Changing a minibinder against a DUF1801 domain-containing protein

Target, a DUF1801 domain-containing protein: MTNSKLFDKLKSLLKIYEPQLSVVHDKPTNYYLNTAANEKNKKGEFFAAVQVKKNYIAFHLMPVYYYPDLLSTIGDDLKKRMQGKSCFNFNQVEDELFDELSKIITLSFNQYIEFGRISLK

Starting binder: DQEAAARYYRELIGKLEDLVKRNPDSKALGRVKAVIKYAEKAFKEKNIDSNIFAKIDFSLFDLIDEVKDEEAAALAAQ

A model of the two together, with the target as the first chain:
Amino acid sequence: MTNSKLFDKLKSLLKIYEPQLSVVHDKPTNYYLNTAANEKNKKGEFFAAVQVKKNYIAFHLMPVYYYPDLLSTIGDDLKKRMQGKSCFNFNQVEDELFDELSKIITLSFNQYIEFGRISLK
Amino acid sequence: DQEAAARYYRELIGKLEDLVKRNPDSKALGRVKAVIKYAEKAFKEKNIDSNIFAKIDFSLFDLIDEVKDEEAAALAAQ
């Protein structure tokens, strides 16, 4: 029950970009977004996902793998939630961290536009 | 880059192999072997796009979680 509120809150951080992306999955446990095909990338590529796990929710943000300098924009507390090169794990709502997460999502999206991985419609 | 990705996931594969070595009756053993084979083929071909990367990443962490849960359950039953 509490995980559904956490899931919805994390999903909402991505929802505003959905019109510019391709929805691969949109389920109560898995919100999964690709970029759309464009001139530079004829196949969509994985962009971000929110996925329910047994004891946590995984927030995947693929741009931070390709552009790790983006991680310089977040504080140590958010960095400590990382698993692997592109995933942030949460087990409760943390509004201050989610404000930071929202900002790095925006920077990630803009970075992908700048390098032609996303084309605005 | 492809080399950095391969090095990162080789280390993660090592962790998973150690976990299944400690848990030889794991229900995940067949899937662990399949994911490792898939990942090593992708690294050898040096053709890992983000969709292949996501499949490898998600599968490895899901299997690590599963084997850790099995290990914890076995310890609790002692």

Nothing here is measured in a laboratory: every structure and outcome is a computed prediction.

Trial 1. Problem: Is changing binder phenylalanine 53 to tryptophan predicted to improve on the starting design? Solution: No, it is a large step backward. Phe53, in helix 3, rests against target Met62 and Tyr65, whereas the variant cannot be placed reliably on the target. The larger double ring may not fit there. The starting sequence remains the working design.

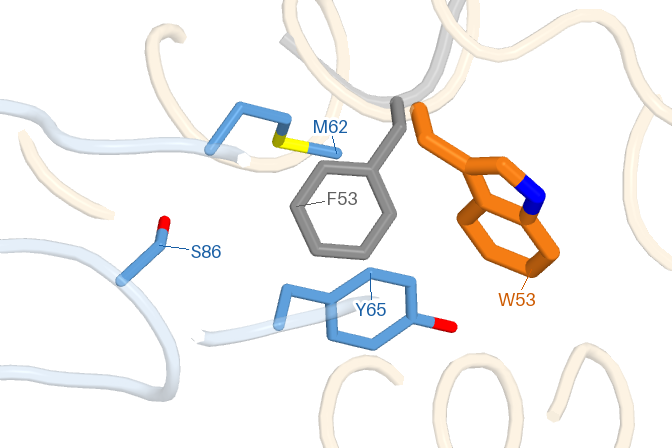
Phenylalanine 53 to tryptophan, overlaid on the earlier pose, with the old side chain gray, the new one orange, and target Met62, Tyr65 and Ser86 blue. The close-ups each come from a single predicted structure, whose polar contacts are dashed; the description keeps to bonds found in a majority of the models.

Trial 2. Problem: Is predicted binding weaker or stronger with aspartate 62 to glycine? Solution: Much weaker. Binder Asp62, in helix 3, forms a salt bridge with target Lys53. Glycine removes the charge and may loosen the helix, either of which could explain why no dependable complex emerges.

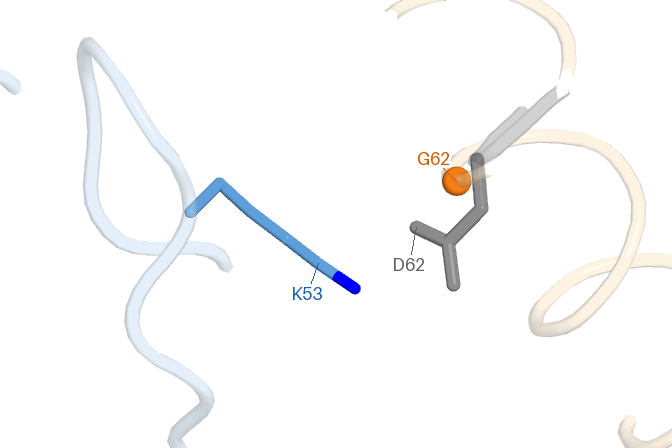
Aspartate 62 to glycine on the earlier pose, beside target Lys53.

Trial 3. Problem: Would aspartate 49 to glutamate with serine 50 to isoleucine be expected to mature affinity? Solution: No, predicted affinity erodes sharply. The binder's loop residue Asp49 pairs with target Lys43, while Ser50, in helix 3, hydrogen-bonds to the backbone of target Phe46 and touches target Tyr66. The variant's placement is uncertain. Glutamate lengthens the acid and isoleucine lacks the hydroxyl, but their effects cannot be separated.

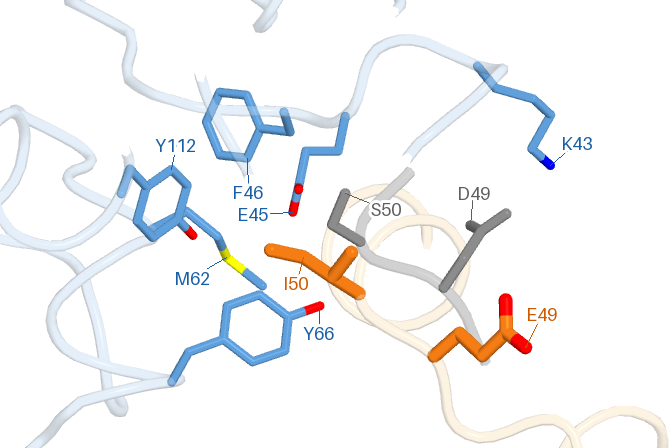
Aspartate 49 to glutamate and serine 50 to isoleucine on the earlier pose, near target Lys43, Phe46 and Tyr66.

Trial 4. Problem: What is the verdict on serine 50 to aspartate with aspartate 62 to arginine? Solution: Strongly detrimental in the prediction, with no reliable binding arrangement. Aspartate is poorly suited to replace the binder's hydroxyl beside target Phe46, and arginine puts a positive charge where an acid meets target Lys53. Either could be responsible.

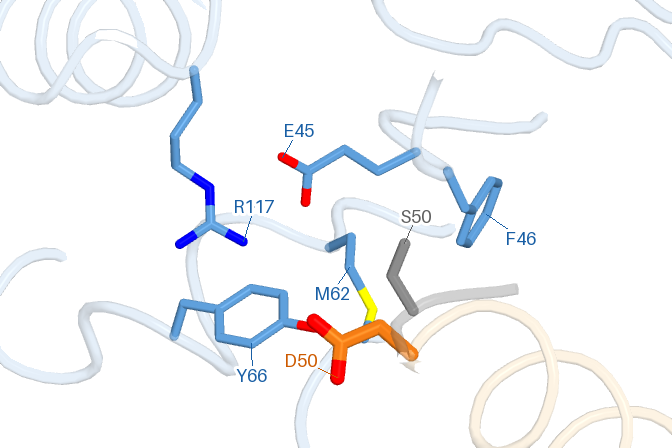
Serine 50 to aspartate on the earlier pose, near target Glu45, Phe46 and Tyr66.

Trial 5. Problem: Is isoleucine 64 to methionine predicted to improve on the working design? Solution: Yes, it is an improvement, and it is carried forward. Neither side chain at this helix 3 position keeps a steady contact with the target, so the contacts do not explain the gain.

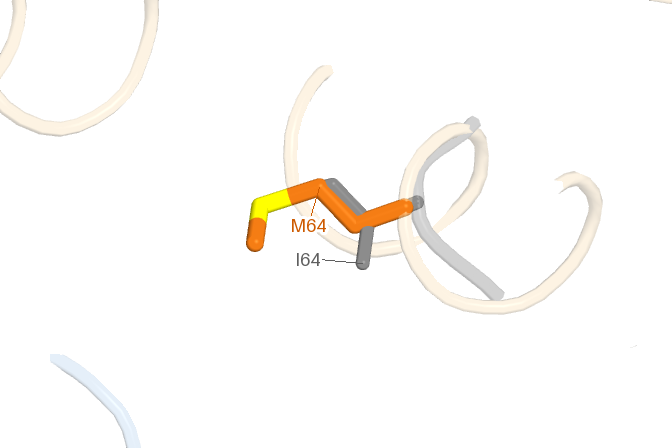
Isoleucine 64 to methionine, with no target residue close enough to draw.

Trial 6. Problem: Is modelled binding weaker or stronger with aspartate 49 to tryptophan and aspartate 65 to leucine? Solution: Much weaker, and the binder's position becomes uncertain. Binder Asp49 pairs with target Lys43, and Asp65, in helix 3, both hydrogen-bonds to and lies against target Tyr56. The hydrophobic replacements probably forfeit both polar interactions, though this trial cannot divide the blame.

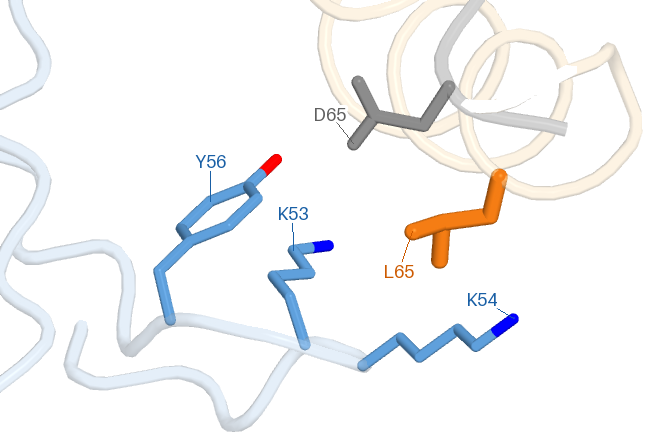
Aspartate 65 to leucine on the earlier pose, near target Lys53, Lys54 and Tyr56.

Trial 7. Problem: Would tyrosine 8 to asparagine with aspartate 65 to glutamate be expected to mature affinity? Solution: No, computed affinity falls steeply. Binder Tyr8, in helix 1, lies against target Gly84 and Lys85, and binder Asp65 bonds to target Tyr56. The variant gives no trustworthy complex. Asparagine may cover too little of the target loop, or glutamate may overshoot its partner.

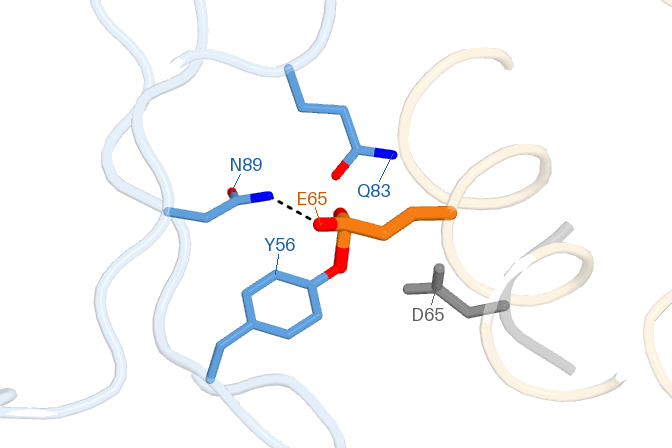
Aspartate 65 to glutamate, with target Tyr56, Gln83 and Asn89.

Trial 8. Problem: What is the verdict on aspartate 69 to tryptophan? Solution: It is predicted to be highly detrimental. Binder Asp69, in helix 3, makes a salt bridge with target Lys54, and with tryptophan the binder finds no convincing position. This suggests that a bulky neutral ring cannot stand in for the charge pair.

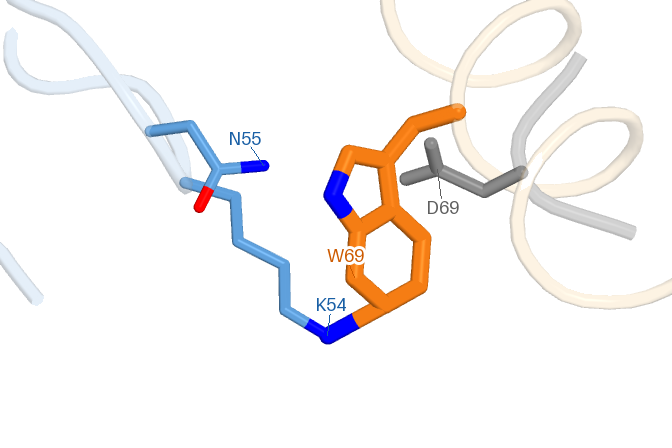
Aspartate 69 to tryptophan, with target Lys54 and Asn55.

Trial 9. Problem: Is aspartate 49 to tryptophan alone predicted to improve on the working design? Solution: No, it is a large step backward, with no dependable complex. Losing the salt bridge to target Lys43, or crowding the binder's loop, may be the cause. This change is damaging enough by itself that trial 6 says little about leucine at binder position 65.

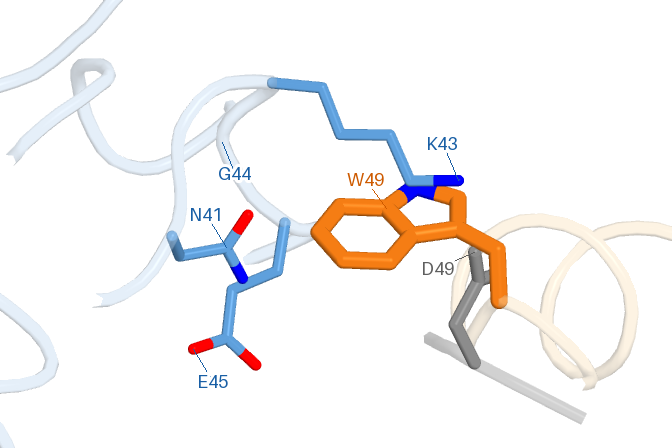
Aspartate 49 to tryptophan on the earlier pose, near target Asn41, Lys43, Gly44 and Glu45.

Trial 10. Problem: Is predicted binding weaker or stronger with tyrosine 8 to tryptophan? Solution: Weaker. The new ring still lies against target Gly84 and Lys85, but elsewhere binder Phe53 loses its contact with target Tyr65. The extra bulk may shift how the binder sits.

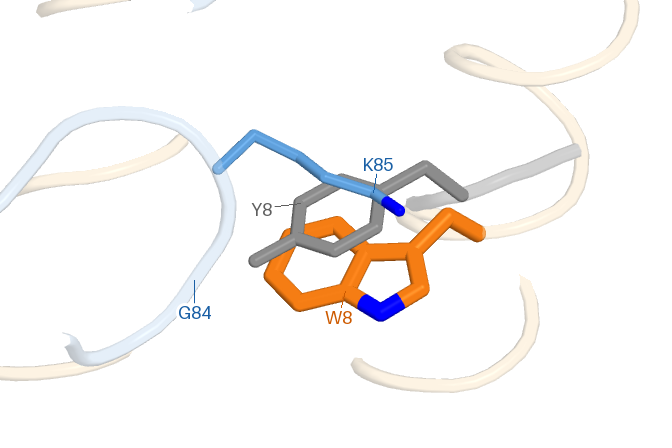
Tyrosine 8 to tryptophan, with target Gly84 and Lys85.

Trial 11. Problem: Would alanine 4 to tyrosine with aspartate 62 to phenylalanine be expected to mature affinity? Solution: No, predicted affinity erodes greatly, and the binder cannot be placed with confidence. Binder Ala4, in helix 1, has no lasting target contact, while phenylalanine removes the acid that pairs with target Lys53. That loss fits trials 2 and 4, although the new tyrosine may contribute.

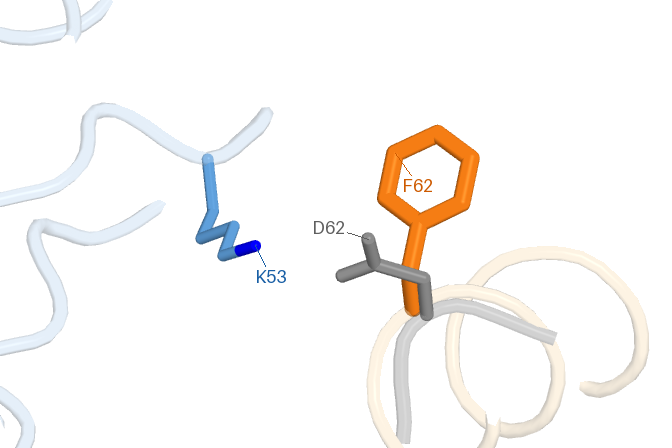
Aspartate 62 to phenylalanine on the earlier pose, beside target Lys53.

Trial 12. Problem: What is the verdict on aspartate 18 to glycine with phenylalanine 58 to isoleucine? Solution: Strongly beneficial in the prediction, and both join Met64 in the working design. Binder position 18, in helix 1, has no steady target contact before or after. In helix 3, Phe58 touches target Tyr32, Phe46, Gln51 and His60, whereas Ile58 keeps only His60. Meanwhile, binder Asn51 moves its hydrogen bond from the backbone of target Phe46 to that of Gly44. A smaller side chain may let the helix settle better, but neither change is tested alone.

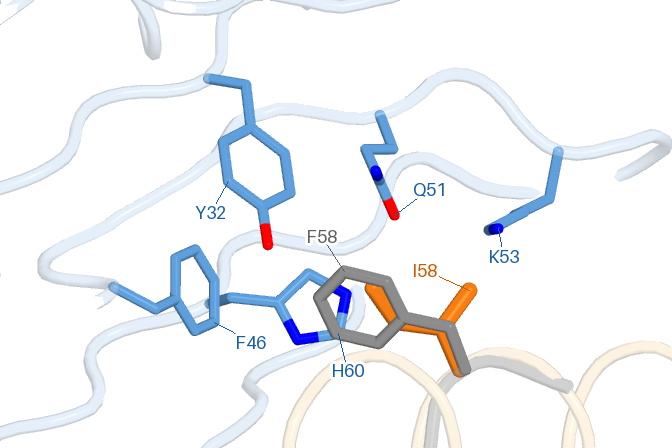
Phenylalanine 58 to isoleucine, with target Tyr32, Phe46, Gln51 and His60.

Trial 13. Problem: Is phenylalanine 53 to tryptophan with alanine 54 to tryptophan predicted to improve on the working design? Solution: No, it is a major setback, leaving the complex unresolved. In helix 3, binder Phe53 meets target Met62 and Tyr65, and binder Ala54 meets target Phe46. Two large rings probably overcrowd this surface. Since Trp53 is harmful alone in trial 1, the effect of Trp54 remains unknown.

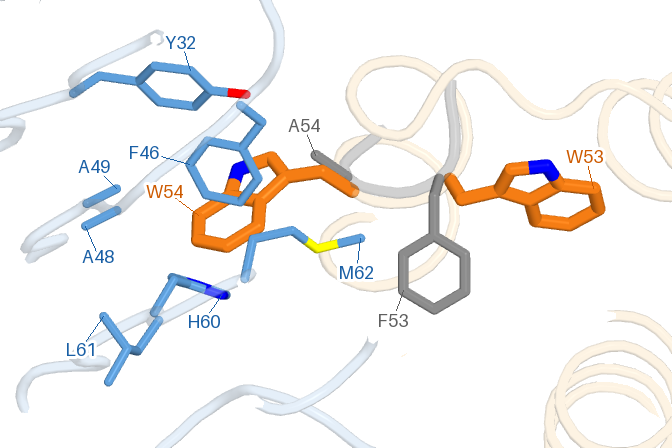
Phenylalanine 53 and alanine 54 to tryptophan on the earlier pose, near target Phe46, His60 and Met62.

Trial 14. Problem: Is computed binding weaker or stronger with tyrosine 8 to aspartate and serine 50 to proline? Solution: Much weaker, with no reliable placement. In the working design, Tyr8 covers target Gly84 and Lys85 and hydrogen-bonds to the Gly84 backbone. Binder Ser50 bonds to the backbone of target Phe46 and touches target Met62 and Tyr66. Losing either the ring or the serine hydroxyl could explain the result.

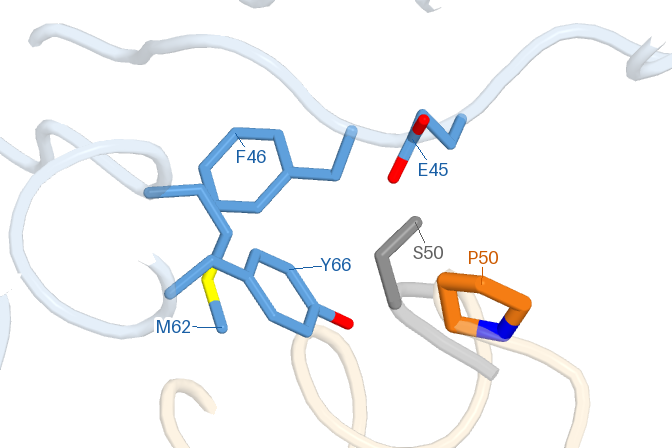
Serine 50 to proline, with target Glu45, Phe46, Met62 and Tyr66.

Trial 15. Problem: Would tyrosine 9 to leucine be expected to mature affinity? Solution: Yes, predicted affinity improves, and the change is kept. Binder Tyr9, in helix 1, only grazes target Lys85, and leucine has no persistent target contact. The contacts offer no clear reason for the gain.

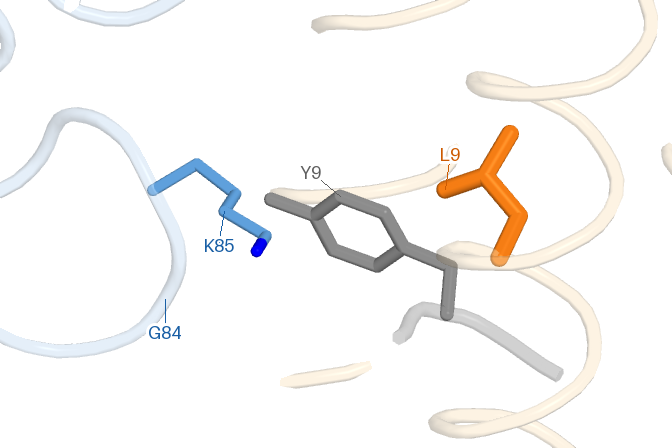
Tyrosine 9 to leucine, with target Gly84 and Lys85.

Trial 16. Problem: What is the verdict on phenylalanine 53 to tyrosine? Solution: Roughly neutral in the prediction, so Phe53 stays. Tyrosine keeps the contacts with target Met62 and Tyr65, suggesting that a ring of similar size fits. Binder Ser50 gains a contact with target Met62 and a hydrogen bond from its own backbone to target Tyr66, without evident benefit.

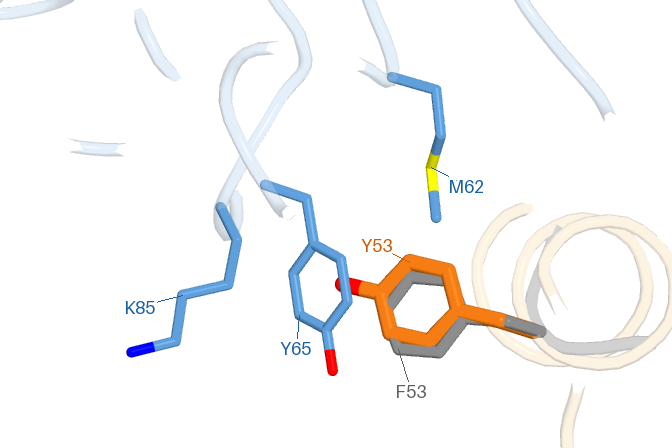
Phenylalanine 53 to tyrosine, with target Met62, Tyr65 and Lys85.

The best design carries tyrosine 9 to leucine, aspartate 18 to glycine, phenylalanine 58 to isoleucine and isoleucine 64 to methionine. It is predicted to be far better than the start, with a confidently modelled interface.

Final binder: DQEAAARYLRELIGKLEGLVKRNPDSKALGRVKAVIKYAEKAFKEKNIDSNIFAKIDISLFDLMDEVKDEEAAALAAQ

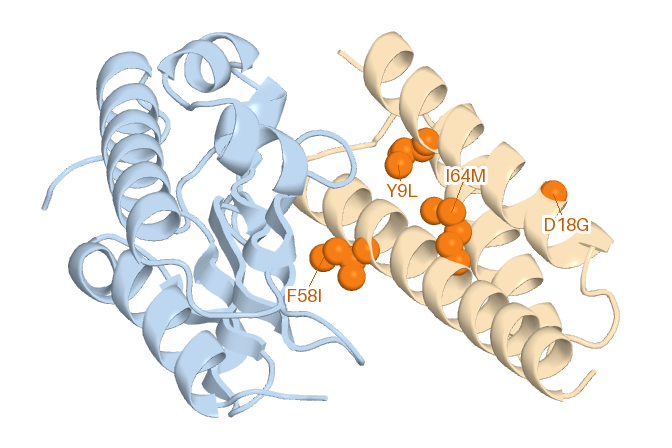
The final complex, with the target pale blue, the binder pale orange and the side chains that differ from the start as orange spheres.

The predictions favor an interface carried by binder helix 3, supported by Tyr8 against target Gly84 and Lys85. They favor acids at binder positions 62 and 69, facing target Lys53 and Lys54. Evidence from paired changes also supports keeping the short polar Ser50 at the backbone of target Phe46, and Asp65 at target Tyr56. Binder Asn51 adds hydrogen bonds to target Asn34 and the Gly44 backbone.

For packing, the predictions favor phenylalanine or tyrosine at binder position 53, against target Met62 and Tyr65, and Ile58 against target His60, at least alongside binder Gly18. The small binder Ala54 meets target Phe46, and the untested binder Phe61 meets target Gln83 and Gly84. Binder Leu9 and Met64 help without steady target contacts. The predictions argue against removing the acids that face the target's lysines, and against tryptophan at binder positions 8, 49, 53 or 69.